Editing a minibinder against a Bacillaceae sensor histidine kinase

The starting design is an 85-residue helical minibinder that lies against a sensor histidine kinase from Bacillaceae, possibly a single domain of it.

Target: MSINFQVLIEDDLILSEVVEDHIFRIVQESLSNTLRHANATDVKIEISQRNQELFVHIRDNGIGFDINRDKNKKASYGLKTMQERSQELGGTFTIRSNKDEGTYIDIRIPSKL

Starting binder: MSEIKFSAMTDKQKRKQWKKAKKALEKLEKDGFFKDSGIIKAAINFIEELDKKLENGEPVNPIAVLIAFAINEVLKELYEEIIKK

Computed backbone of the complex, before any changes:
């Protein structure tokens, strides 16, 4: 079984302090969940820019969680915070997670904030 | 951290902050807290590879450094939760 932790960042991205703070919080919250609960063997963080939008993708292949149950319990504040912050920046936040399928977080925000 | 951009930091400033983070991580590793987690070891290896580049004066992506600091904060929080018991 291979263990893989990848961070893939497009070269020469320059981010405002607001966007940097948002990315820091997203990564912190996502990895906290992954490292505490997911039992993952593969984690990928990818940051890129296309058409003046910044894309952040965070994926793990851990145990995942039932979004409907967990959003009412321990993960709900973290998810709500990430979603609200992304919307405040004019972007979108999506999360897909199912038991035994891992977790995928996808964020799009304008790159010129 | 949010008051100072990594791109605005001198190499000396980056090394100082980085050394503090590395000392905290070394303490966590000595306690054996992470020894049974392959994914945590892989995350630590990411930080160590970045450290080699910084020590060699090689260019590094400032966003990768930001992510490494975020990882270190998560590991510190996990460790503190466990040793308090």
């Amino acid at each position: 079984m291979s263990i893989n932790f990848q961070v893939l960042i497009e070269d020469d991205l320059i981010l405002s302090e607001v966007v940097e703070d948002h990315i820091f919080r997203i990564v912190q919250e996502s990895l906290s969940n992954t490292l505490r609960h997911a039992n993952a063997t593969d984690v990928k963080i990818e940051i890129s820019q296309r058409n003046q939008e910044l894309f952040v993708h965070i994926r793990d292949n851990g145990i995942g969680f039932d979004i409907n149950r967990d959003k009412n319990k321990k993960a709900s504040y973290g998810l709500k915070t990430m979603q609200e912050r992304s919307q405040e920046l004019g972007g979108t936040f999506t999360i897909r997670s199912n038991k035994d399928e891992g977790t995928y977080i996808d964020i799009r925000i304008p790159s010129k904030l | 951290m949010s008051e100072i951009k990594f791109s605005a930091m001198t190499d000396k400033q980056k090394r100082k902050q980085w050394k503090k983070a590395k000392k905290a991580l070394e303490k966590l590793e000595k306690d054996g807290f992470f020894k049974d987690s392959g994914i945590i070891k892989a995350a630590i290896n990411f930080i160590e590879e970045l450290d080699k580049k910084l020590e060699n004066g090689e260019p590094v992506n400032p966003i990768a450094v930001l992510i490494a600091f975020a990882i270190n904060e998560v590991l510190k929080e996990l460790y503190e939760e466990i040793i308090k018991k």

The binder's second helix rests I39, A43 and F46 on the target's strand residue F5. Its third helix runs I63, L66, I67, A70, I71 and V74 along a largely hydrophobic surface that includes the target's I9, F24, V27 and L31, while the binder's E81 pairs with the target's R36.

All structures and binding changes here are computed, not measured. Each mutant carries edits to the binder and is compared with the template, the best design so far.

The first mutant combines L75F and E77D. The binder's L75 grazes the target's L35, and E77 grazes its Q28 and R36. The predicted verdict is a loss. F75 settles on the target's L35, but the shorter D77 no longer reaches Q28, and the binder's I39 leaves the target's F5. These losses may outweigh the added packing.

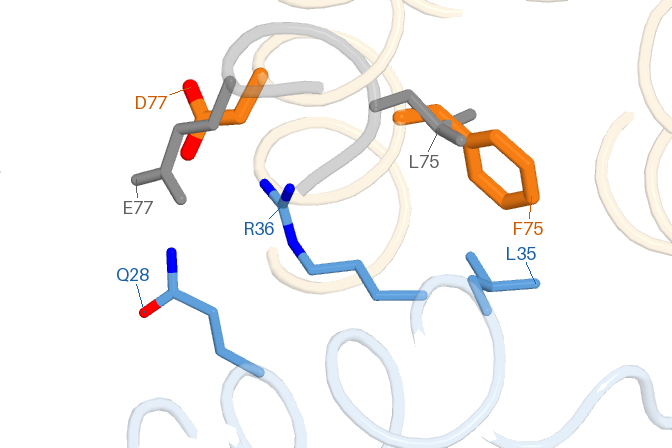
E77D and L75F near the target's Q28, L35 and R36, with old side chains gray, new ones orange and target residues blue. Here and below, any dashes link polar atoms that lie close in one sampled model; the text counts only contacts that most of the models share.

Next come K5D, at a loop lysine with no steady contact, and F69W, where the old ring skims the target's F24. The modelled effect on binding is negligible, so the template stays. W69 now packs against F24 and D5 stays free. Extra contact at the rim evidently need not pay.

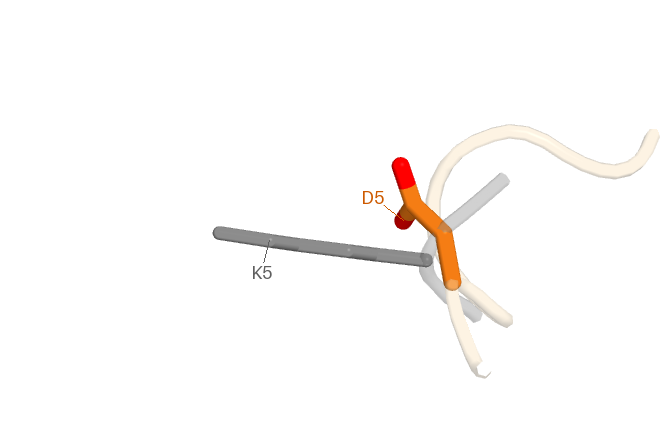
K5D, with the old binder laid onto the new pose and no target residue close enough to draw.

K5E changes the same lysine, alongside A43E, whose alanine rests on the target's F5. Following these edits, the complex is predicted to be less stable. Neither glutamate finds a steady partner, and the binder's I67 loses the target's I45. A carboxylate probably suits the greasy surroundings of position 43 poorly.

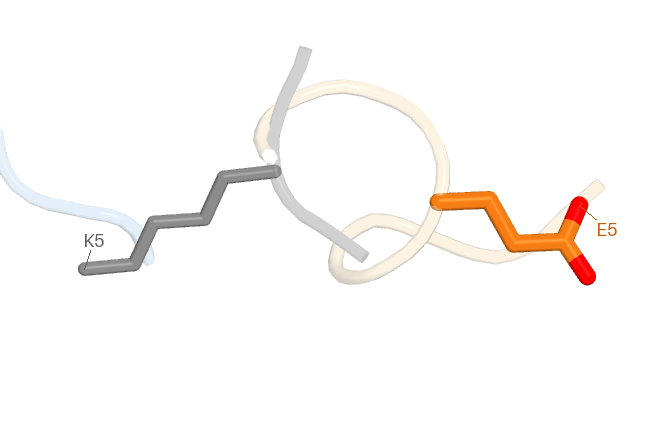
K5E, with the old binder laid onto the new pose and no target residue within drawing range.

K5Y is paired with I39Q, replacing an isoleucine that sits on the target's F5, T41 and V43. In the model, the interaction is undermined. Y5 reaches the target's E17, while Q39 shifts to its L35 and N39. Giving up hydrophobic packing on the strands is a likely cost.

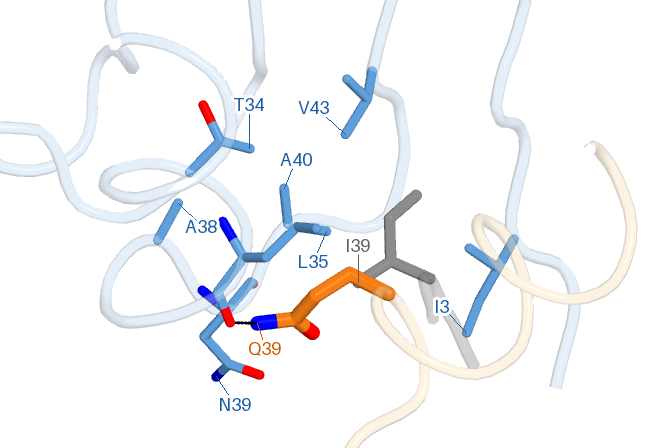
I39Q among target residues including L35, N39 and V43.

I39S alters that isoleucine again, and V74L enlarges a valine lying against the target's Q28, S32 and L35. This variant is thought to be far less able to bind. It has no reliable placement on the target, so contacts cannot separate lost packing at 39 from possible crowding at 74.

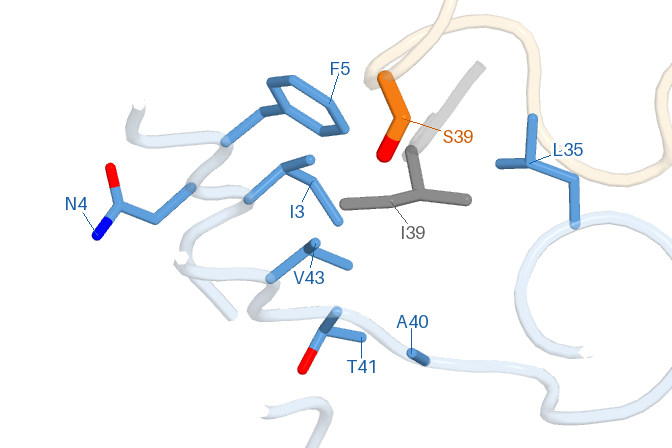
I39S, with the variant laid onto the earlier design's pose, near the target's F5, T41 and V43.

A43I, A70M and V74I enlarge three small residues, which respectively touch the target's F5, its F24 and V27, and its Q28, S32 and L35. The computed verdict is a large loss, again without a trustworthy pose. Added bulk at 70 or 74 could hold the helices apart, though no edit is isolated.

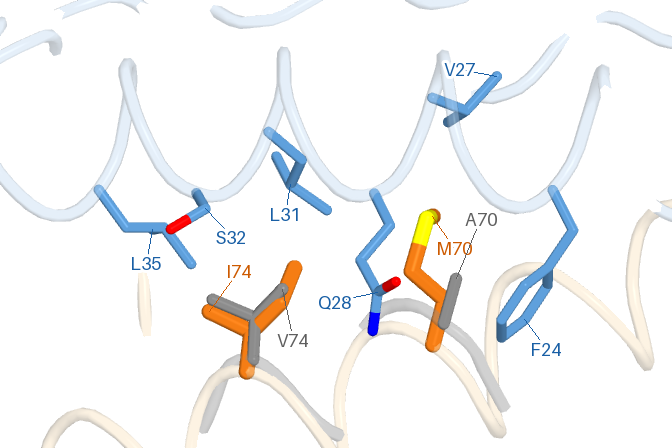
V74I and A70M facing the target's F24, V27, Q28, L31, S32 and L35.

I40E, A42L and L78K change lightly engaged residues: I40 brushes the target's L35, A42 its I3 and F5, and L78 its L35 and R36. The predicted effect is strongly unfavorable. L42 gains packing on the target's I3, N4 and F5, but E40 and K78 put charges beside its hydrophobic L35, which may be the greater cost.

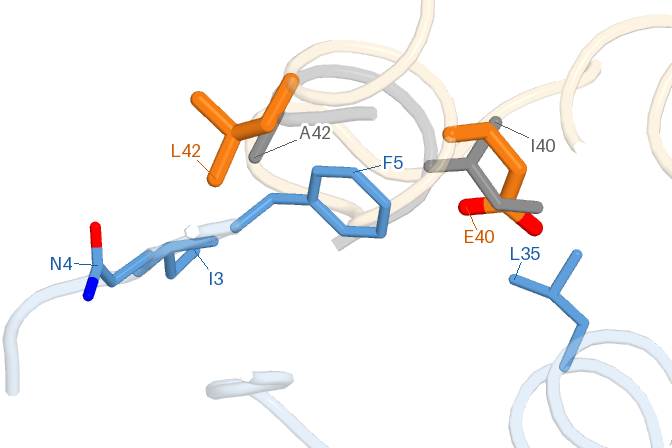
A42L and I40E near the target's I3, N4, F5 and L35.

A43G removes the methyl group on the target's F5. It comes with E73M and L78T, at residues that graze the target's F24 and Q28, and L35 and R36, respectively. The modelled complex is much less stable. G43 loses its contact, and M73 and T78 make only glancing ones. Glycine may also weaken the helix.

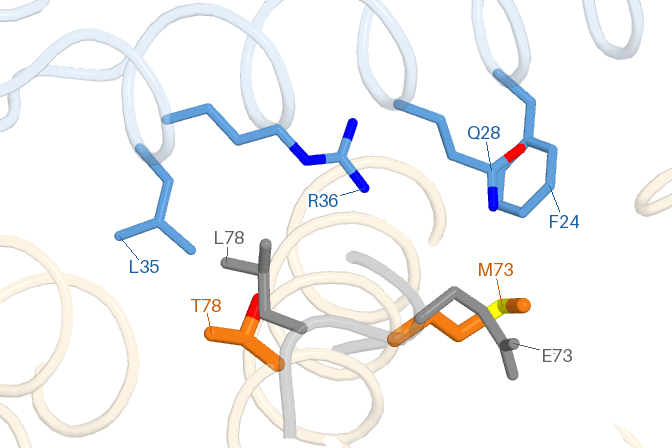
E73M and L78T beside the target's F24, Q28, L35 and R36.

I39T and A43M change two residues on the target's F5, and L66F replaces a leucine on its E20 and F24. Due to these edits, the predicted interaction is severely undermined. M43 spans the target's F5 and L35, but T39 trades its packing for a hydrogen bond to the backbone of the target's A40, and F66 loses F24. Either loss of packing could be responsible.

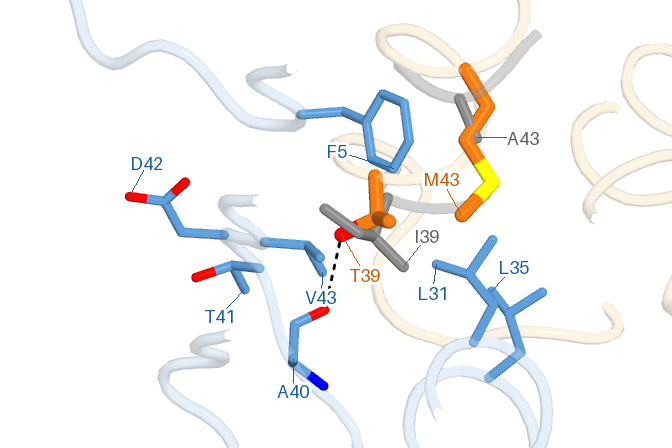
I39T and A43M near target residues including F5, L31, L35 and A40.

A43M returns with S7G, at a loop serine lacking steady contact, and F69M, at the ring skimming the target's F24. This variant is expected to be better able to bind, and it becomes the template with all three edits. M43 reaches the target's F5, L31 and L35, and the G7 backbone hydrogen-bonds to its D21. M69 still only skims F24, while the binder's E77 gains a hydrogen bond to the target's Q28. Methionine plausibly fills space that alanine left empty, which suggests the previous loss arose at 39 or 66.

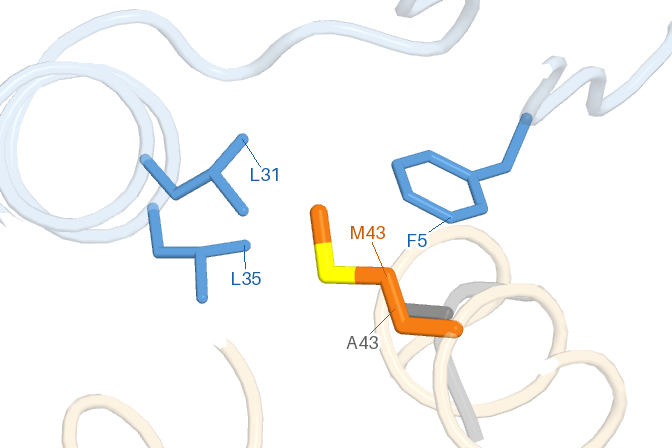
A43M with the target's F5, L31 and L35.

A64R replaces an alanine just touching the target's I9, and I71L reshapes a residue on its F5 and L31. The predicted verdict is neutral, and neither edit is kept. L71 holds the same partners. R64 lies on the target's V7 and I9 and bonds to the V7 backbone, but the binder's E77 loses its hydrogen bond, perhaps cancelling the benefit.

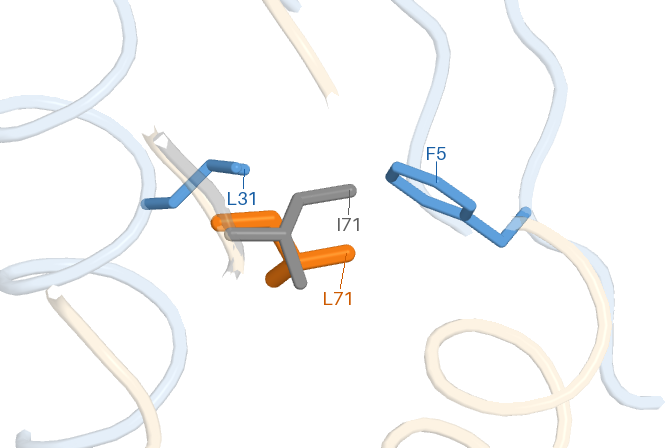
I71L against the target's F5 and L31.

I39W and I63F introduce aromatic rings. In this template, I39 touches the target's V43, and I63 its I9, L13 and L15. The computed effect is strongly unfavorable. Both rings reach more target residues, yet the binder's M43 loses the target's F5, and I67 loses I9. The large rings may displace neighbors that fitted well.

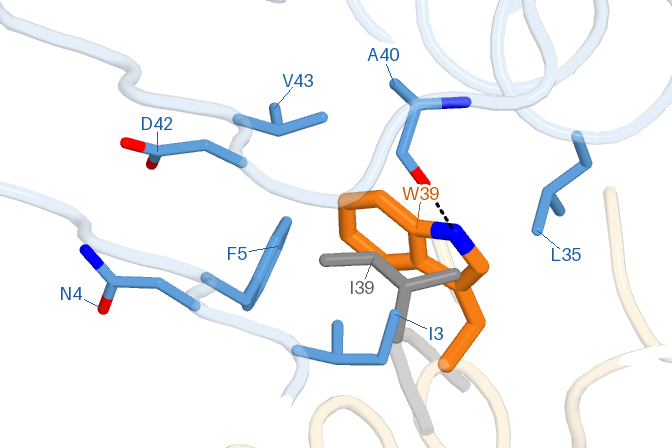
I39W among target residues including I3, F5, L35 and V43.

A8D changes an alanine on the target's E17. With it, I71T shrinks the residue on the target's F5 and L31, and V74A the one on its Q28, L31 and S32. The complex is predicted to be about equally stable, so the template stands. T71 keeps both partners, A74 keeps L31, and D8 sits near the like-charged E17. New contacts, including one from the binder's E77 to the target's S32, may compensate.

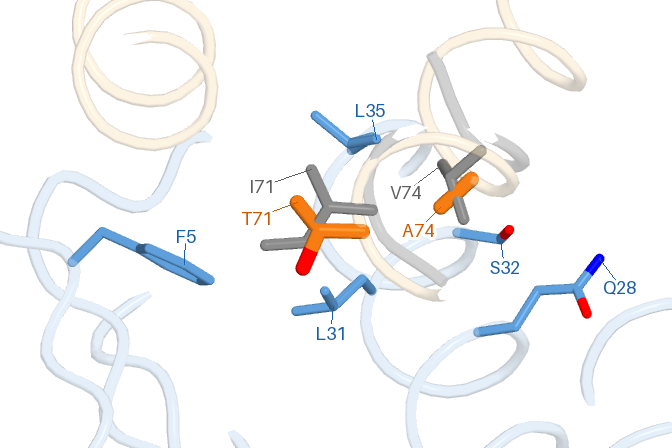
V74A and I71T near the target's F5, Q28, L31, S32 and L35.

A8H, K14H and I71W alter the alanine on the target's E17, a lysine salt-bridged to its E20, and the isoleucine on its F5 and L31. The modelled interaction is badly undermined. Neither histidine holds a contact. W71 extends to the target's V7 and I45, while the binder's I67 loses V7 and V74 loses L31. Crowding and the missing salt bridge are both plausible causes.

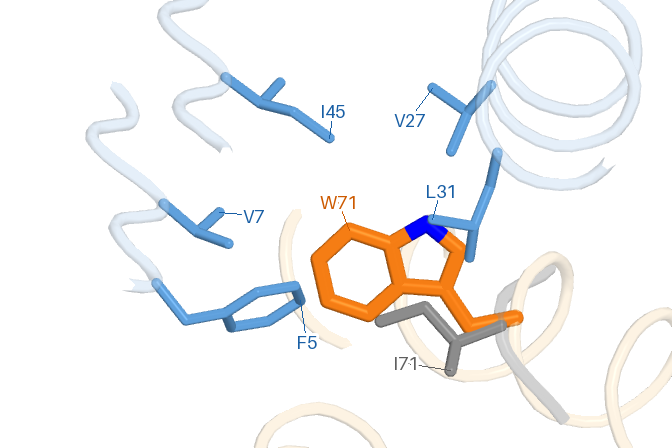
I71W among the target's F5, V7, V27, L31 and I45.

A42Q, F46L and E81Q replace an alanine grazing the target's I3 and F5, a ring on its F5 and V7, and the glutamate paired with its R36. The variant is thought to be far less able to bind. No dependable pose emerges, so blaming the lost ring or charge remains a guess.

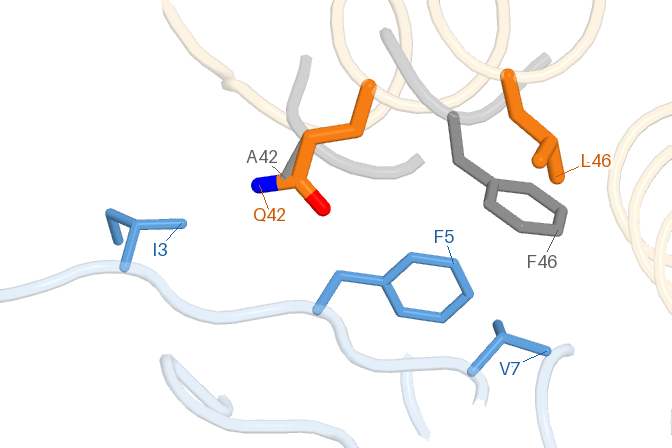
A42Q and F46L, with the variant laid onto the earlier design's pose, near the target's I3, F5 and V7.

F6I, L66Q and L75F come next. The F6 backbone bonds to the target's D21, L66 lies on its E20, I23 and F24, and L75 grazes its L35. The computed verdict is neutral, leaving the template unchanged. I6 packs on the target's F24, Q66 retains E20 and F24, and F75 has no steady contact. Position 66 seems to tolerate a flexible polar chain that still covers F24.

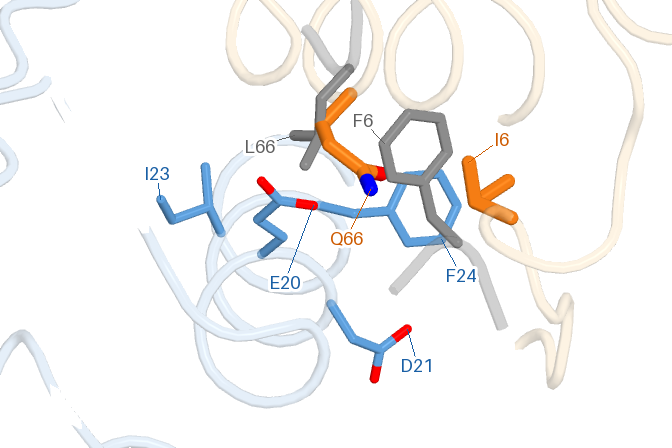
L66Q and F6I near the target's E20, D21, I23 and F24.

G38P replaces a glycine brushing the target's I3, and M43Y the methionine on its F5, L31 and L35. The predicted effect is favorable, and both edits enter the template. P38 packs on the target's I3, as the binder's I39 now does. Y43 keeps F5 and L31 and hydrogen-bonds to the L31 backbone. Tyrosine may suit this site by combining a greasy ring with a hydroxyl that finds a partner, though proline may also help by steadying the start of the helix.

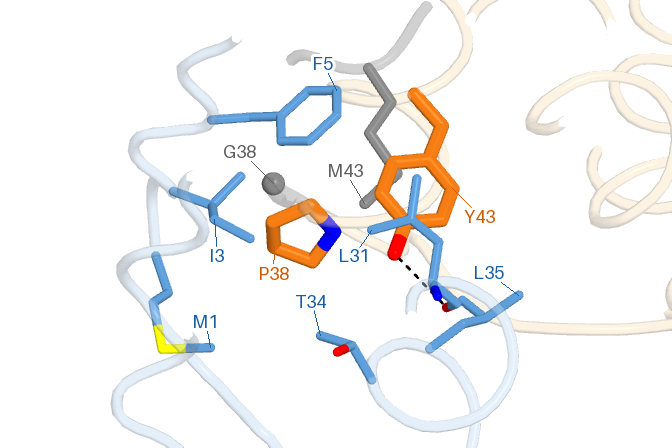
M43Y and G38P near target residues including I3, F5, L31 and L35.

F6Y changes a ring that now has no steady contact, and P38R replaces the proline on the target's I3. Following these edits, the modelled complex is more stable, and both are kept. Y6 lies against the target's E20. R38 stays on I3 and hydrogen-bonds to the backbone of the target's M1, while the binder's Y43 picks up the target's L35. Arginine's long chain and polar tip plausibly suit this edge, but the two edits cannot be separated.

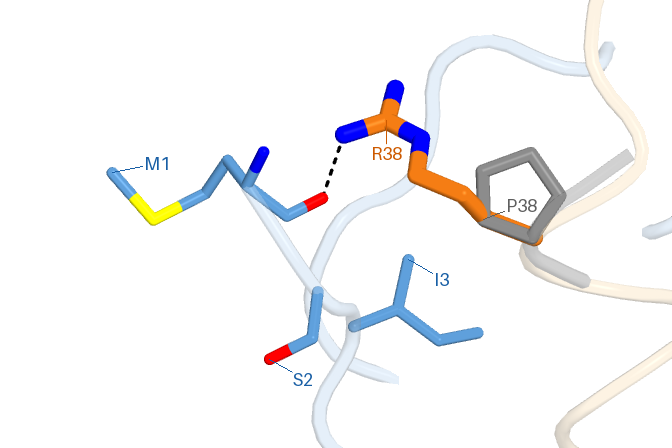
P38R beside the target's M1, S2 and I3.

This mutant is the best overall. It differs from the start by F6Y, S7G, G38R, A43Y and F69M, and is predicted to bind far better, with a confidently modelled interface.

Final binder: MSEIKYGAMTDKQKRKQWKKAKKALEKLEKDGFFKDSRIIKAYINFIEELDKKLENGEPVNPIAVLIAMAINEVLKELYEEIIKK

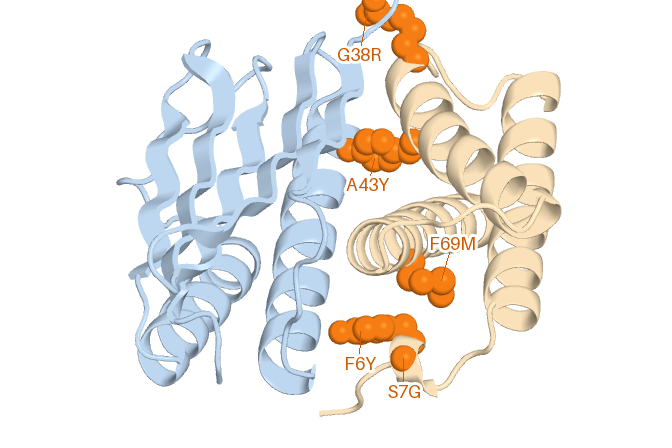
The final complex, with the target pale blue, the binder pale orange and side chains that differ from the start as orange spheres.

The predictions favor a hydrophobic core, with the binder's F46, I63, I67, A70 and I71 covering the target's F5, V7, I9, F24, V27 and L31. At binder position 43 they favor methionine or, in the best design, tyrosine, filling the space by the target's F5, L31 and L35. Isoleucine stays at 39, since every mutant replacing it fares worse. Positions 70 and 74 appear to need small side chains, and 71 a modest one.

Around this core, the best model keeps the binder's I40 and L78 on the target's L35, with Y6 and R38 at the edges. The binder's E77 and E81 make polar links to the target's Q28 and R36. Although the edits come in groups, the predictions argue against charges at 40, 43 and 78, and against bulky rings at 39, 63 and 71, whose extra contacts seem to come at their neighbors' expense.